# Redesigning a minibinder against a DUF1311 protein

The target was a DUF1311 domain-containing protein from Burkholderiaceae.

Target sequence: MRFPLVSAAALAFLSAPAWSAQSDCMTTATTQQAMNACAGQKLKASDQQLNTTYNALLAKTSKPGGEQLRKAQRAWVAWRDAQCQFDTLGTRQGSVNPMVYTLCVNDLTQQQTKHLAAQLHCEEGDLSCGGQ

Starting binder: MTEEEEDREQFRMYFAMFKEPQRRIEASAGDTSAAARRARKDYRDQSNYFGQQARKYLREIGGTEEEQREFERALDERRRRRQ

Folding the sequences together gives this model.
Amino acid sequence: MRFPLVSAAALAFLSAPAWSAQSDCMTTATTQQAMNACAGQKLKASDQQLNTTYNALLAKTSKPGGEQLRKAQRAWVAWRDAQCQFDTLGTRQGSVNPMVYTLCVNDLTQQQTKHLAAQLHCEEGDLSCGGQ
Amino acid sequence: MTEEEEDREQFRMYFAMFKEPQRRIEASAGDTSAAARRARKDYRDQSNYFGQQARKYLREIGGTEEEQREFERALDERRRRRQ
Repeated sequence: MRFPLVSAAALAFLSAPAWSAQSDCMTTATTQQAMNACAGQKLKASDQQLNTTYNALLAKTSKPGGEQLRKAQRAWVAWRDAQCQFDTLGTRQGSVNPMVYTLCVNDLTQQQTKHLAAQLHCEEGDLSCGGQ
Repeated sequence: MTEEEEDREQFRMYFAMFKEPQRRIEASAGDTSAAARRARKDYRDQSNYFGQQARKYLREIGGTEEEQREFERALDERRRRRQ
């Protein structure tokens, strides 16, 4: 009577749940609808990070600097959305368009967060930093 | 995590996602229904988008010779299968 002892090795693989914590919802999505929802979740998280960074920077600015930052951020949002509409025109009529549009917005949102975060760490006299 | 490490993770994610839609196009090639044709269009659009993103991140990390060959081989495979 022969039985493979592979069962013990399978328990070792079960002890590595860390891959599920590193899983991206995009890699487990199997339908376009699930991919669209995943893109929305990513953008929601990136928007939250942007808002946190933006508010932290706003709290560090002078009153005139803060007024200029608010104006710049509103213009940036309008630009971001328009740019992604243009960049995704090729899929406008396809079911993938909500995903690719949302991921475009997400990417630009993450880039803006990095830009604003760099302004949080400005040393006094750094000419590359704005209106603080 | 460094910016390069983040970009390499993005490259790996988009590269993995780039390959699956092409497999699904091939698996459905014999089905001529309107629904199957629409699904293959979506798979093509997915493959194109994920491939573009993978190439973007590969360029940003200055990918190793092995990474670049692996990616180009996958692009060549897709091109052959679409002919």

All structures and binding effects described here were predicted by computation, not measured in experiments.

## Round 1: Glu6→Lys + Met17→Gln + Tyr57→His

In binder helix 1, Glu6 grazed target Lys114 and Met17 rested against target Met26. Tyr57, in helix 2, lightly touched target Asp107.

Predicted binding was essentially unchanged, and the starting design remained the parent. Gln17 lay against target Met26 and Thr27 and hydrogen-bonded to the Met26 backbone, while binder Phe50 also reached Met26. Lys6 and His57 made no lasting contacts, so gains and losses may have cancelled.

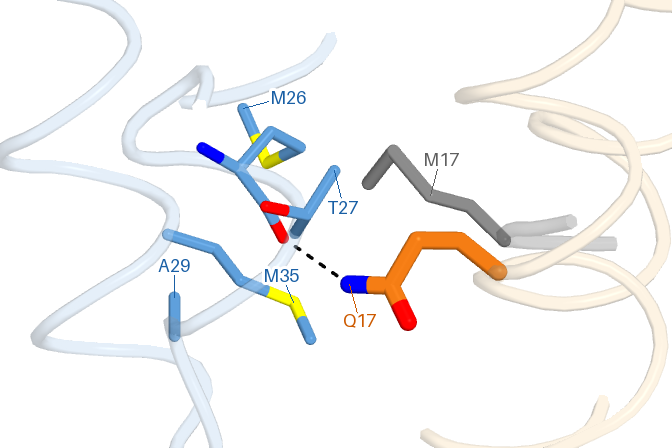
Met17→Gln beside target Met26 and Thr27, with the old side chain gray, the new one orange and target residues blue. Here and below, any dashes link polar atoms that lie close in one sampled model; only those that persist from model to model count as bonds in the text.

## Round 2: Met17→Ala

Binder Met17, which leaned on target Met26, was cut back to a methyl side chain.

The variant was a far better predicted binder and became the parent. The pose shifted, with Ala17 just brushing target Met26 and Thr27. Binder Phe50 gained packing against Met26, and binder Arg24 exchanged its hydrogen bond to the target Thr30 backbone for packing on that residue. Removing bulk probably let the surfaces settle together more comfortably.

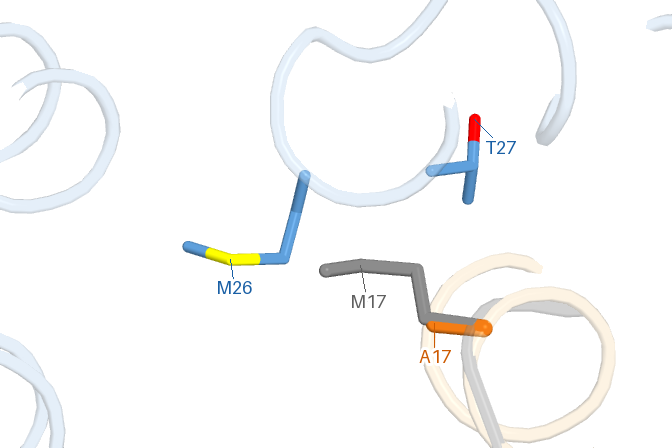
Met17→Ala near target Met26 and Thr27, with the old binder superimposed on the new pose.

## Round 3: Ile25→Leu

Ile25, in binder helix 1, had no persistent contact with the target.

The modelled interface improved, and the substitution was kept. Leu25 made no lasting contact either, so contacts did not explain the gain. Leucine suits helices better than β-branched isoleucine and may have steadied the fold.

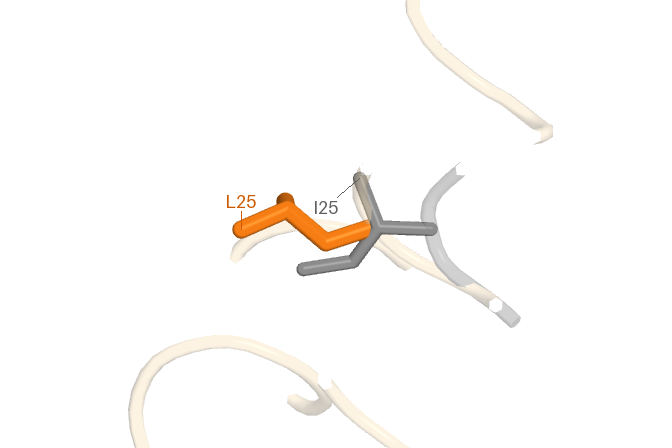
Ile25→Leu, with no target residue near enough to be shown.

## Round 4: Asp42→Glu + Gln46→Leu + Gln68→Tyr

In binder helix 2, Asp42 hydrogen-bonded to target Ser95, while Gln46 hydrogen-bonded to target Gln32 and lay against target Met35. Gln68, in helix 3, had no regular partner on the target.

The modelled interface deteriorated sharply. The binder adopted a different pose, with Glu42 against target Ala37 and hydrogen-bonded to Gln41, and Leu46 against target Gly40, Gln41 and Lys44. Tyr68 remained unengaged. Leucine cannot reproduce glutamine's side-chain hydrogen bond, which may have helped fix the pose, although no single substitution could be blamed.

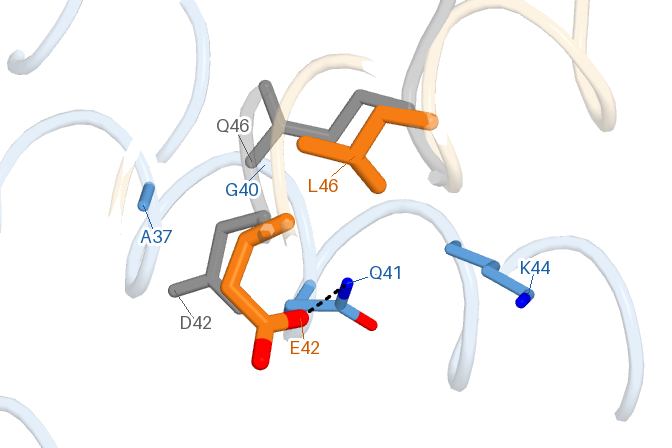
Gln46→Leu + Asp42→Glu near target Ala37, Gly40, Gln41 and Lys44, with the old binder superimposed on the new pose.

## Round 5: Tyr14→Ser + Gln46→Thr + Tyr49→Leu

Tyr14, in binder helix 1, skimmed target Leu103. In helix 2, Gln46 engaged target Gln32 and Met35, and Tyr49 covered target Met99, Val100 and Leu103.

This was a much poorer predicted binder, and it could not be placed reliably on the target. Shrinking all three side chains plausibly removed too much complementary surface.

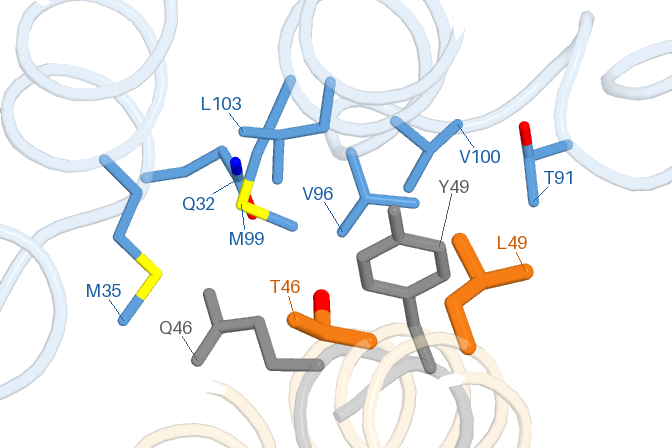
Gln46→Thr + Tyr49→Leu superimposed on the parent's pose, near target Gln32, Met35, Met99, Val100 and Leu103.

## Round 6: Asp42→Lys + Tyr49→Phe + Phe50→Thr

Along binder helix 2, Asp42 bonded to target Ser95, Tyr49 covered the target patch around Val100, and Phe50 nestled among target Met26, Met35 and Met99.

The result was a far poorer predicted binder in another pose. Phe49 met target Thr88, Thr91 and Val100, whereas Lys42 only grazed target Gln93, and Thr50 target Val96 and Val100. Losing the ring among the methionines was one plausible cause, inseparable here from the charge reversal and the missing tyrosine hydroxyl.

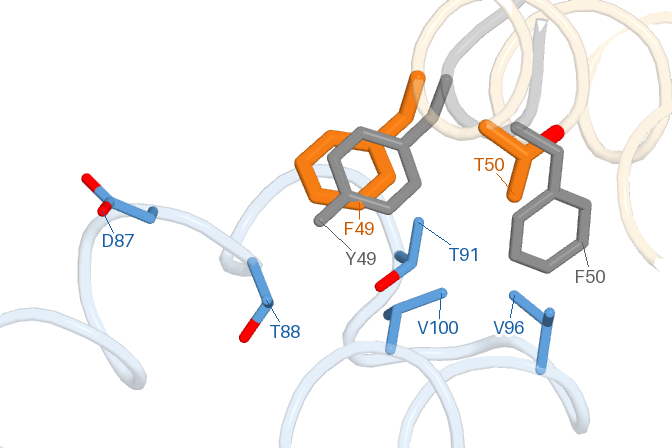
Tyr49→Phe + Phe50→Thr near target Thr88, Thr91, Val96 and Val100, with the old binder superimposed on the new pose.

## Round 7: Asp45→Phe

Asp45, in binder helix 2, sat against target Val96.

With phenylalanine there, the modelled interface deteriorated greatly, even though the ring reached target Thr91, Val96 and Val100. The contacts did not account for the loss. A small or charged side chain may suit this position better, despite its nonpolar neighbors.

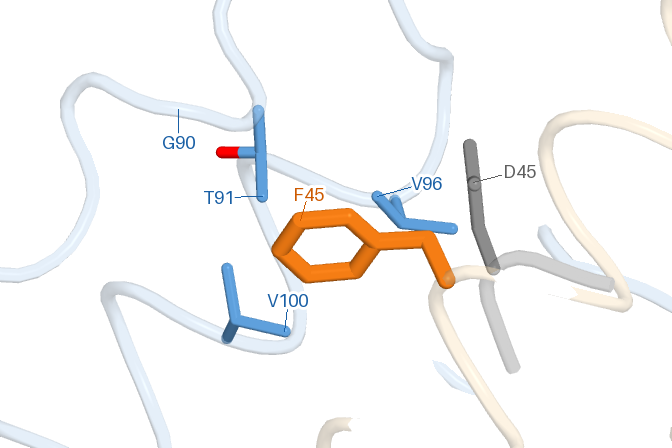
Asp45→Phe beside target Thr91, Val96 and Val100.

## Round 8: Met13→Glu

Met13, in binder helix 1, lay across target Asp24 and Met26.

The substitution gave a much poorer predicted binder. Glu13 placed its negative charge near that of target Asp24, and the pose shifted. Binder Phe50 lost target Met35, although binder Arg24 gained a hydrogen bond to the target Ala29 backbone. Repulsion probably disturbed a site that neutral methionine had fitted well.

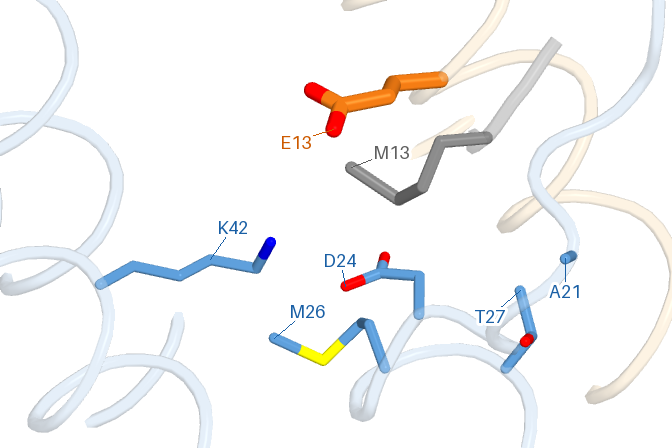
Met13→Glu near target Asp24, Met26 and Thr27.

## Round 9: Tyr49→Gln

Binder Tyr49 spanned the hydrophobic side chains of Met99, Val100 and Leu103 on a target helix.

The modelled interface deteriorated severely, yet Gln49 touched the same residues. Binder Gln53 and Tyr57 gained hydrogen bonds to target Asp107 and Gln110, respectively, while binder Glu6 lost a salt bridge to target Lys114. A polar amide was probably a poor replacement for a broad ring on this nonpolar surface.

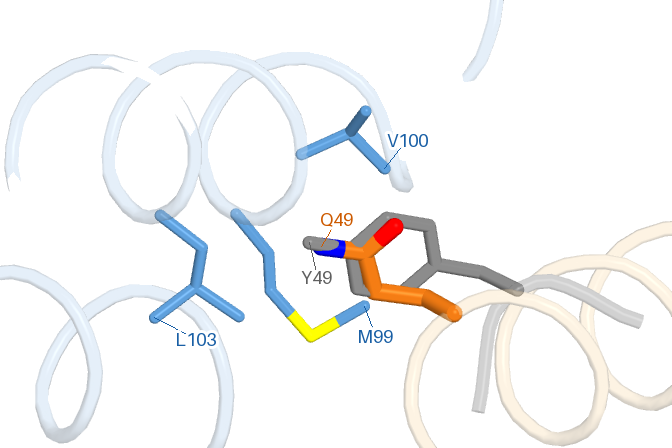
Tyr49→Gln against target Met99, Val100 and Leu103.

## Round 10: Glu3→Lys + Glu6→Asp + Phe50→Leu

Early in binder helix 1, Glu3 brushed target Lys114 and Glu6 formed a salt bridge with it. Phe50 occupied the target's methionine cluster.

The combination was a far poorer predicted binder. Asp6 preserved the salt bridge, but Lys3 made no stable contact and Leu50 scarcely reached target Met26. Lost aromatic packing seemed a likely cause, though a positive charge near target Lys114 could also have contributed.

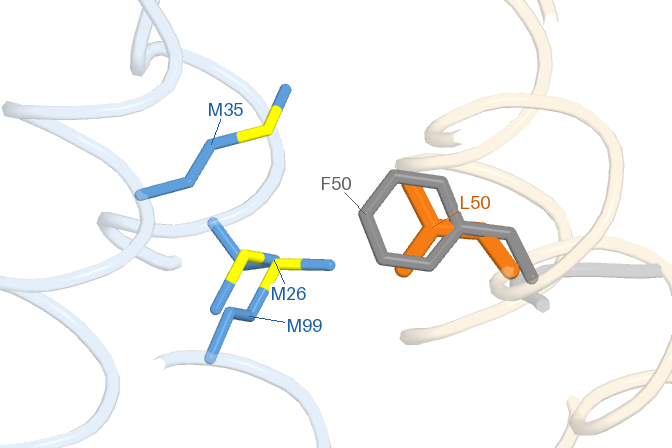
Phe50→Leu beside target Met26, Met35 and Met99.

## Round 11: Ala17→Gly

In the parent, the methyl group of binder Ala17 rested on target Met26.

Removing it made the modelled interface deteriorate substantially. Gly17 had no sustained target contact. Glycine's flexibility may have weakened helix 1, in addition to the loss of packing.

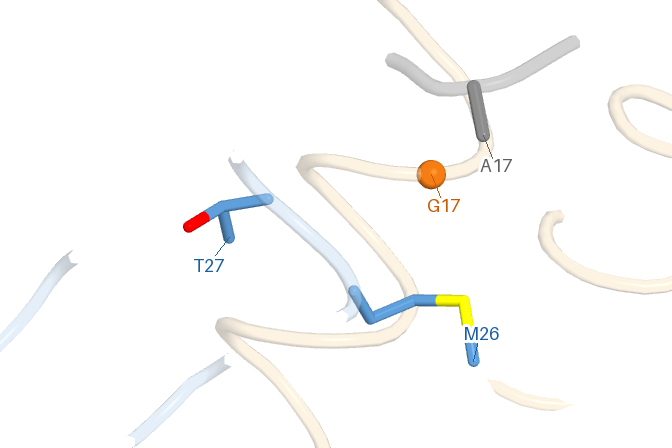
Ala17→Gly near target Met26 and Thr27.

## Round 12: Arg12→Phe + Met13→His + Ala17→Glu

In binder helix 1, Arg12 grazed target Ala21, Met13 contacted target Asp24 and Met26, and Ala17 also met Met26.

The variant was a much poorer predicted binder, with no dependable pose from which to read contacts. Polar residues at positions 13 and 17 may have been ill suited to target Met26, but their effects could not be separated from that of Phe12.

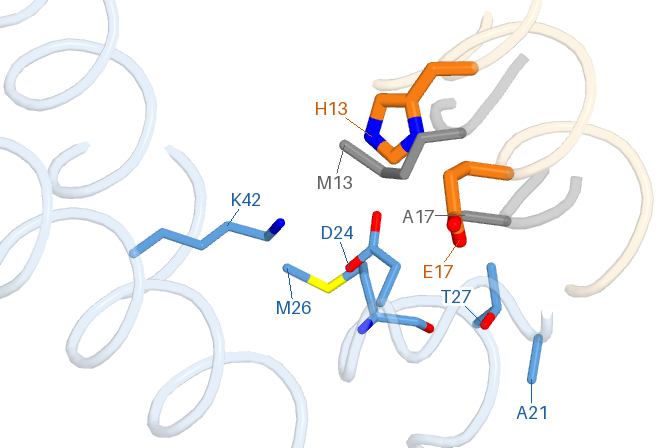
Met13→His + Ala17→Glu with target Asp24, Met26 and Thr27.

## Round 13: Gln22→Glu + Gly51→Ser + Glu60→Arg

Gln22 in binder helix 1, and Gly51 and Glu60 in helix 2, all lacked consistent target contacts.

The modelled interface improved, and all three substitutions passed into the parent. The new residues were likewise unengaged, but binder Ala17 gained packing against target Thr27. The benefit was presumably indirect, perhaps from replacing a helical glycine or redistributing surface charge.

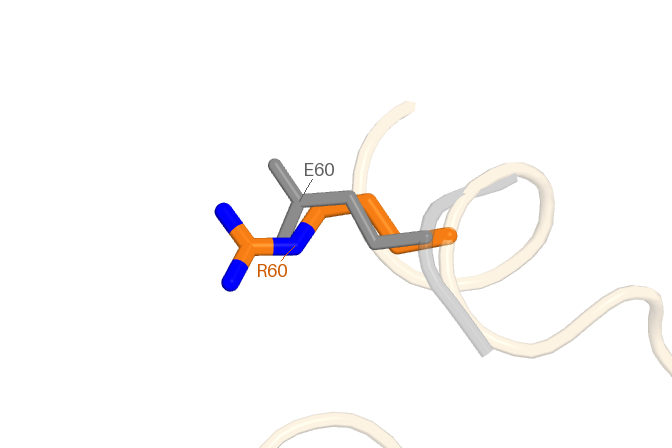
Glu60→Arg, with no target residue close enough to appear.

## Round 14: Ala16→Pro

Ala16, within binder helix 1, made only glancing contact with target Thr27.

Proline produced a far poorer predicted binder. Its contact with Thr27 was similarly faint and offered no explanation. Proline lacks the backbone amide hydrogen needed for helical bonding, so it probably strained the helix carrying Met13 and Ala17.

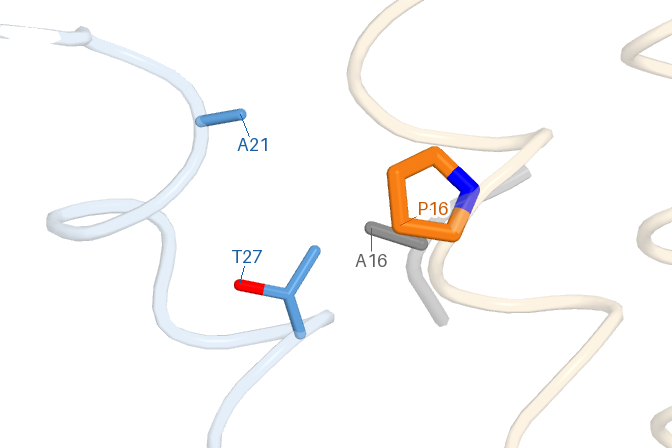
Ala16→Pro near target Ala21 and Thr27.

## Round 15: Glu6→Tyr + Met13→Asp + Asp42→Leu

Binder Glu6 paired with target Lys114, Met13 lay on target Asp24 and Met26, and Asp42 hydrogen-bonded to target Ser95.

The modelled interface deteriorated steeply. Tyr6 hydrogen-bonded to target Gln110, Leu42 leaned on target Gln32, and binder Ala17 lost its packing with target Thr27. Asp13 sat near target Asp24, suggesting the same repulsion as in round 8, possibly compounded by the lost salt bridge and Ser95 bond.

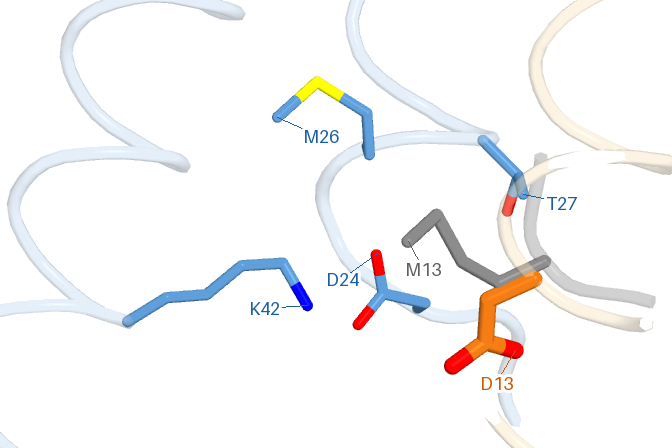
Met13→Asp beside target Asp24, Met26 and Thr27.

## Round 16: Glu20→Asn + Pro21→Ala + Glu26→Ala

In binder helix 1, Glu20 just reached target Thr30, while Pro21 and Glu26 had no settled target contacts.

This variant was a better predicted binder and became the parent. Asn20 hydrogen-bonded to the backbone of target Thr27, although binder Ala17 lost its packing against target Met26 and Thr27. The new bond and the removal of a helical proline may both have helped, but neither was tested alone.

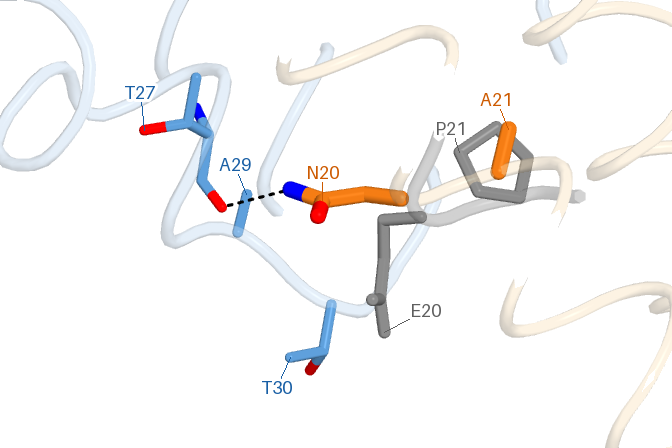
Glu20→Asn + Pro21→Ala near target Thr27, Ala29 and Thr30.

## Round 17: Asp42→Phe

Binder Asp42 now made only marginal contact with target Gln32, Ser95 and Val96.

The variant was a much poorer predicted binder and had no reliable pose. A bulky nonpolar ring may have been hard to accommodate at this partly polar site, however lightly aspartate had touched it.

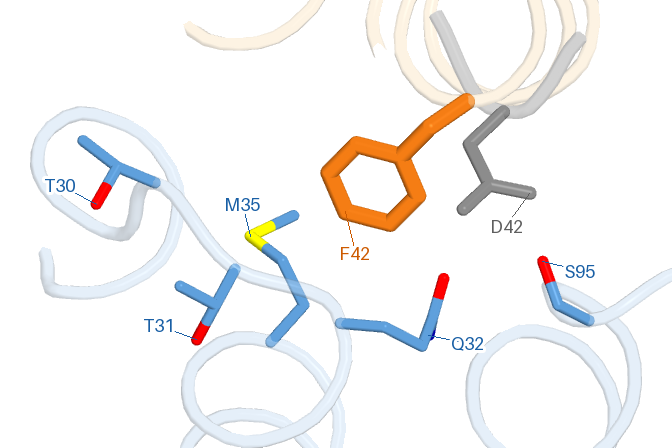
Asp42→Phe with target Gln32, Met35 and Ser95.

## The final design

The best design was the parent from round 16, a far better predicted binder than the start, with a confidently modelled interface. It carried Met17→Ala + Glu20→Asn + Pro21→Ala + Gln22→Glu + Ile25→Leu + Glu26→Ala + Gly51→Ser + Glu60→Arg.

Final sequence: MTEEEEDREQFRMYFAAFKNAERRLAASAGDTSAAARRARKDYRDQSNYFSQQARKYLRRIGGTEEEQREFERALDERRRRRQ

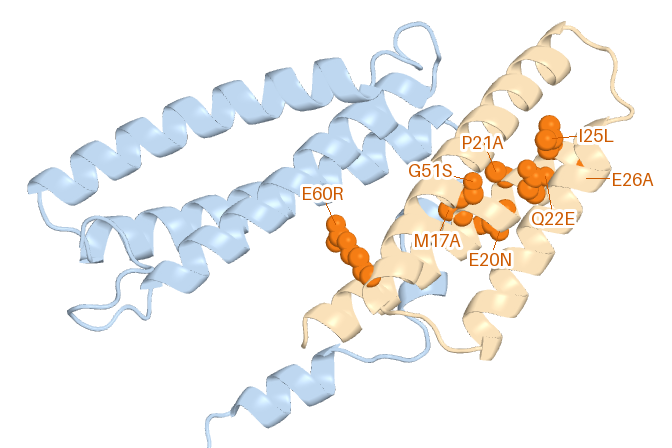
The final complex, with the target pale blue, the binder pale orange and side chains that differ from the start as orange spheres.

## What the predictions favored

The predictions favored an aromatic center on binder helix 2, with Tyr49 over target Met99, Val100 and Leu103, and Phe50 among target Met26, Met35 and Met99. Nearby, binder Gln46 hydrogen-bonded to target Gln32. Complementary charges joined binder Glu3 and Glu6 to target Lys114, and binder Lys56 to target Asp107.

On helix 1, they favored neutral Met13 against target Asp24 and Met26, and alanine over methionine or glycine at position 17. Binder Asn20 offered an amide to the target Thr27 backbone, and binder Arg24 rested on target Thr30.

Single substitutions argued against an acid at binder position 13, proline at 16, glutamine at 49, and phenylalanine in place of Asp42 or Asp45. Replacing Gln46 or Phe50 was also disfavored, though only ever tested alongside other changes.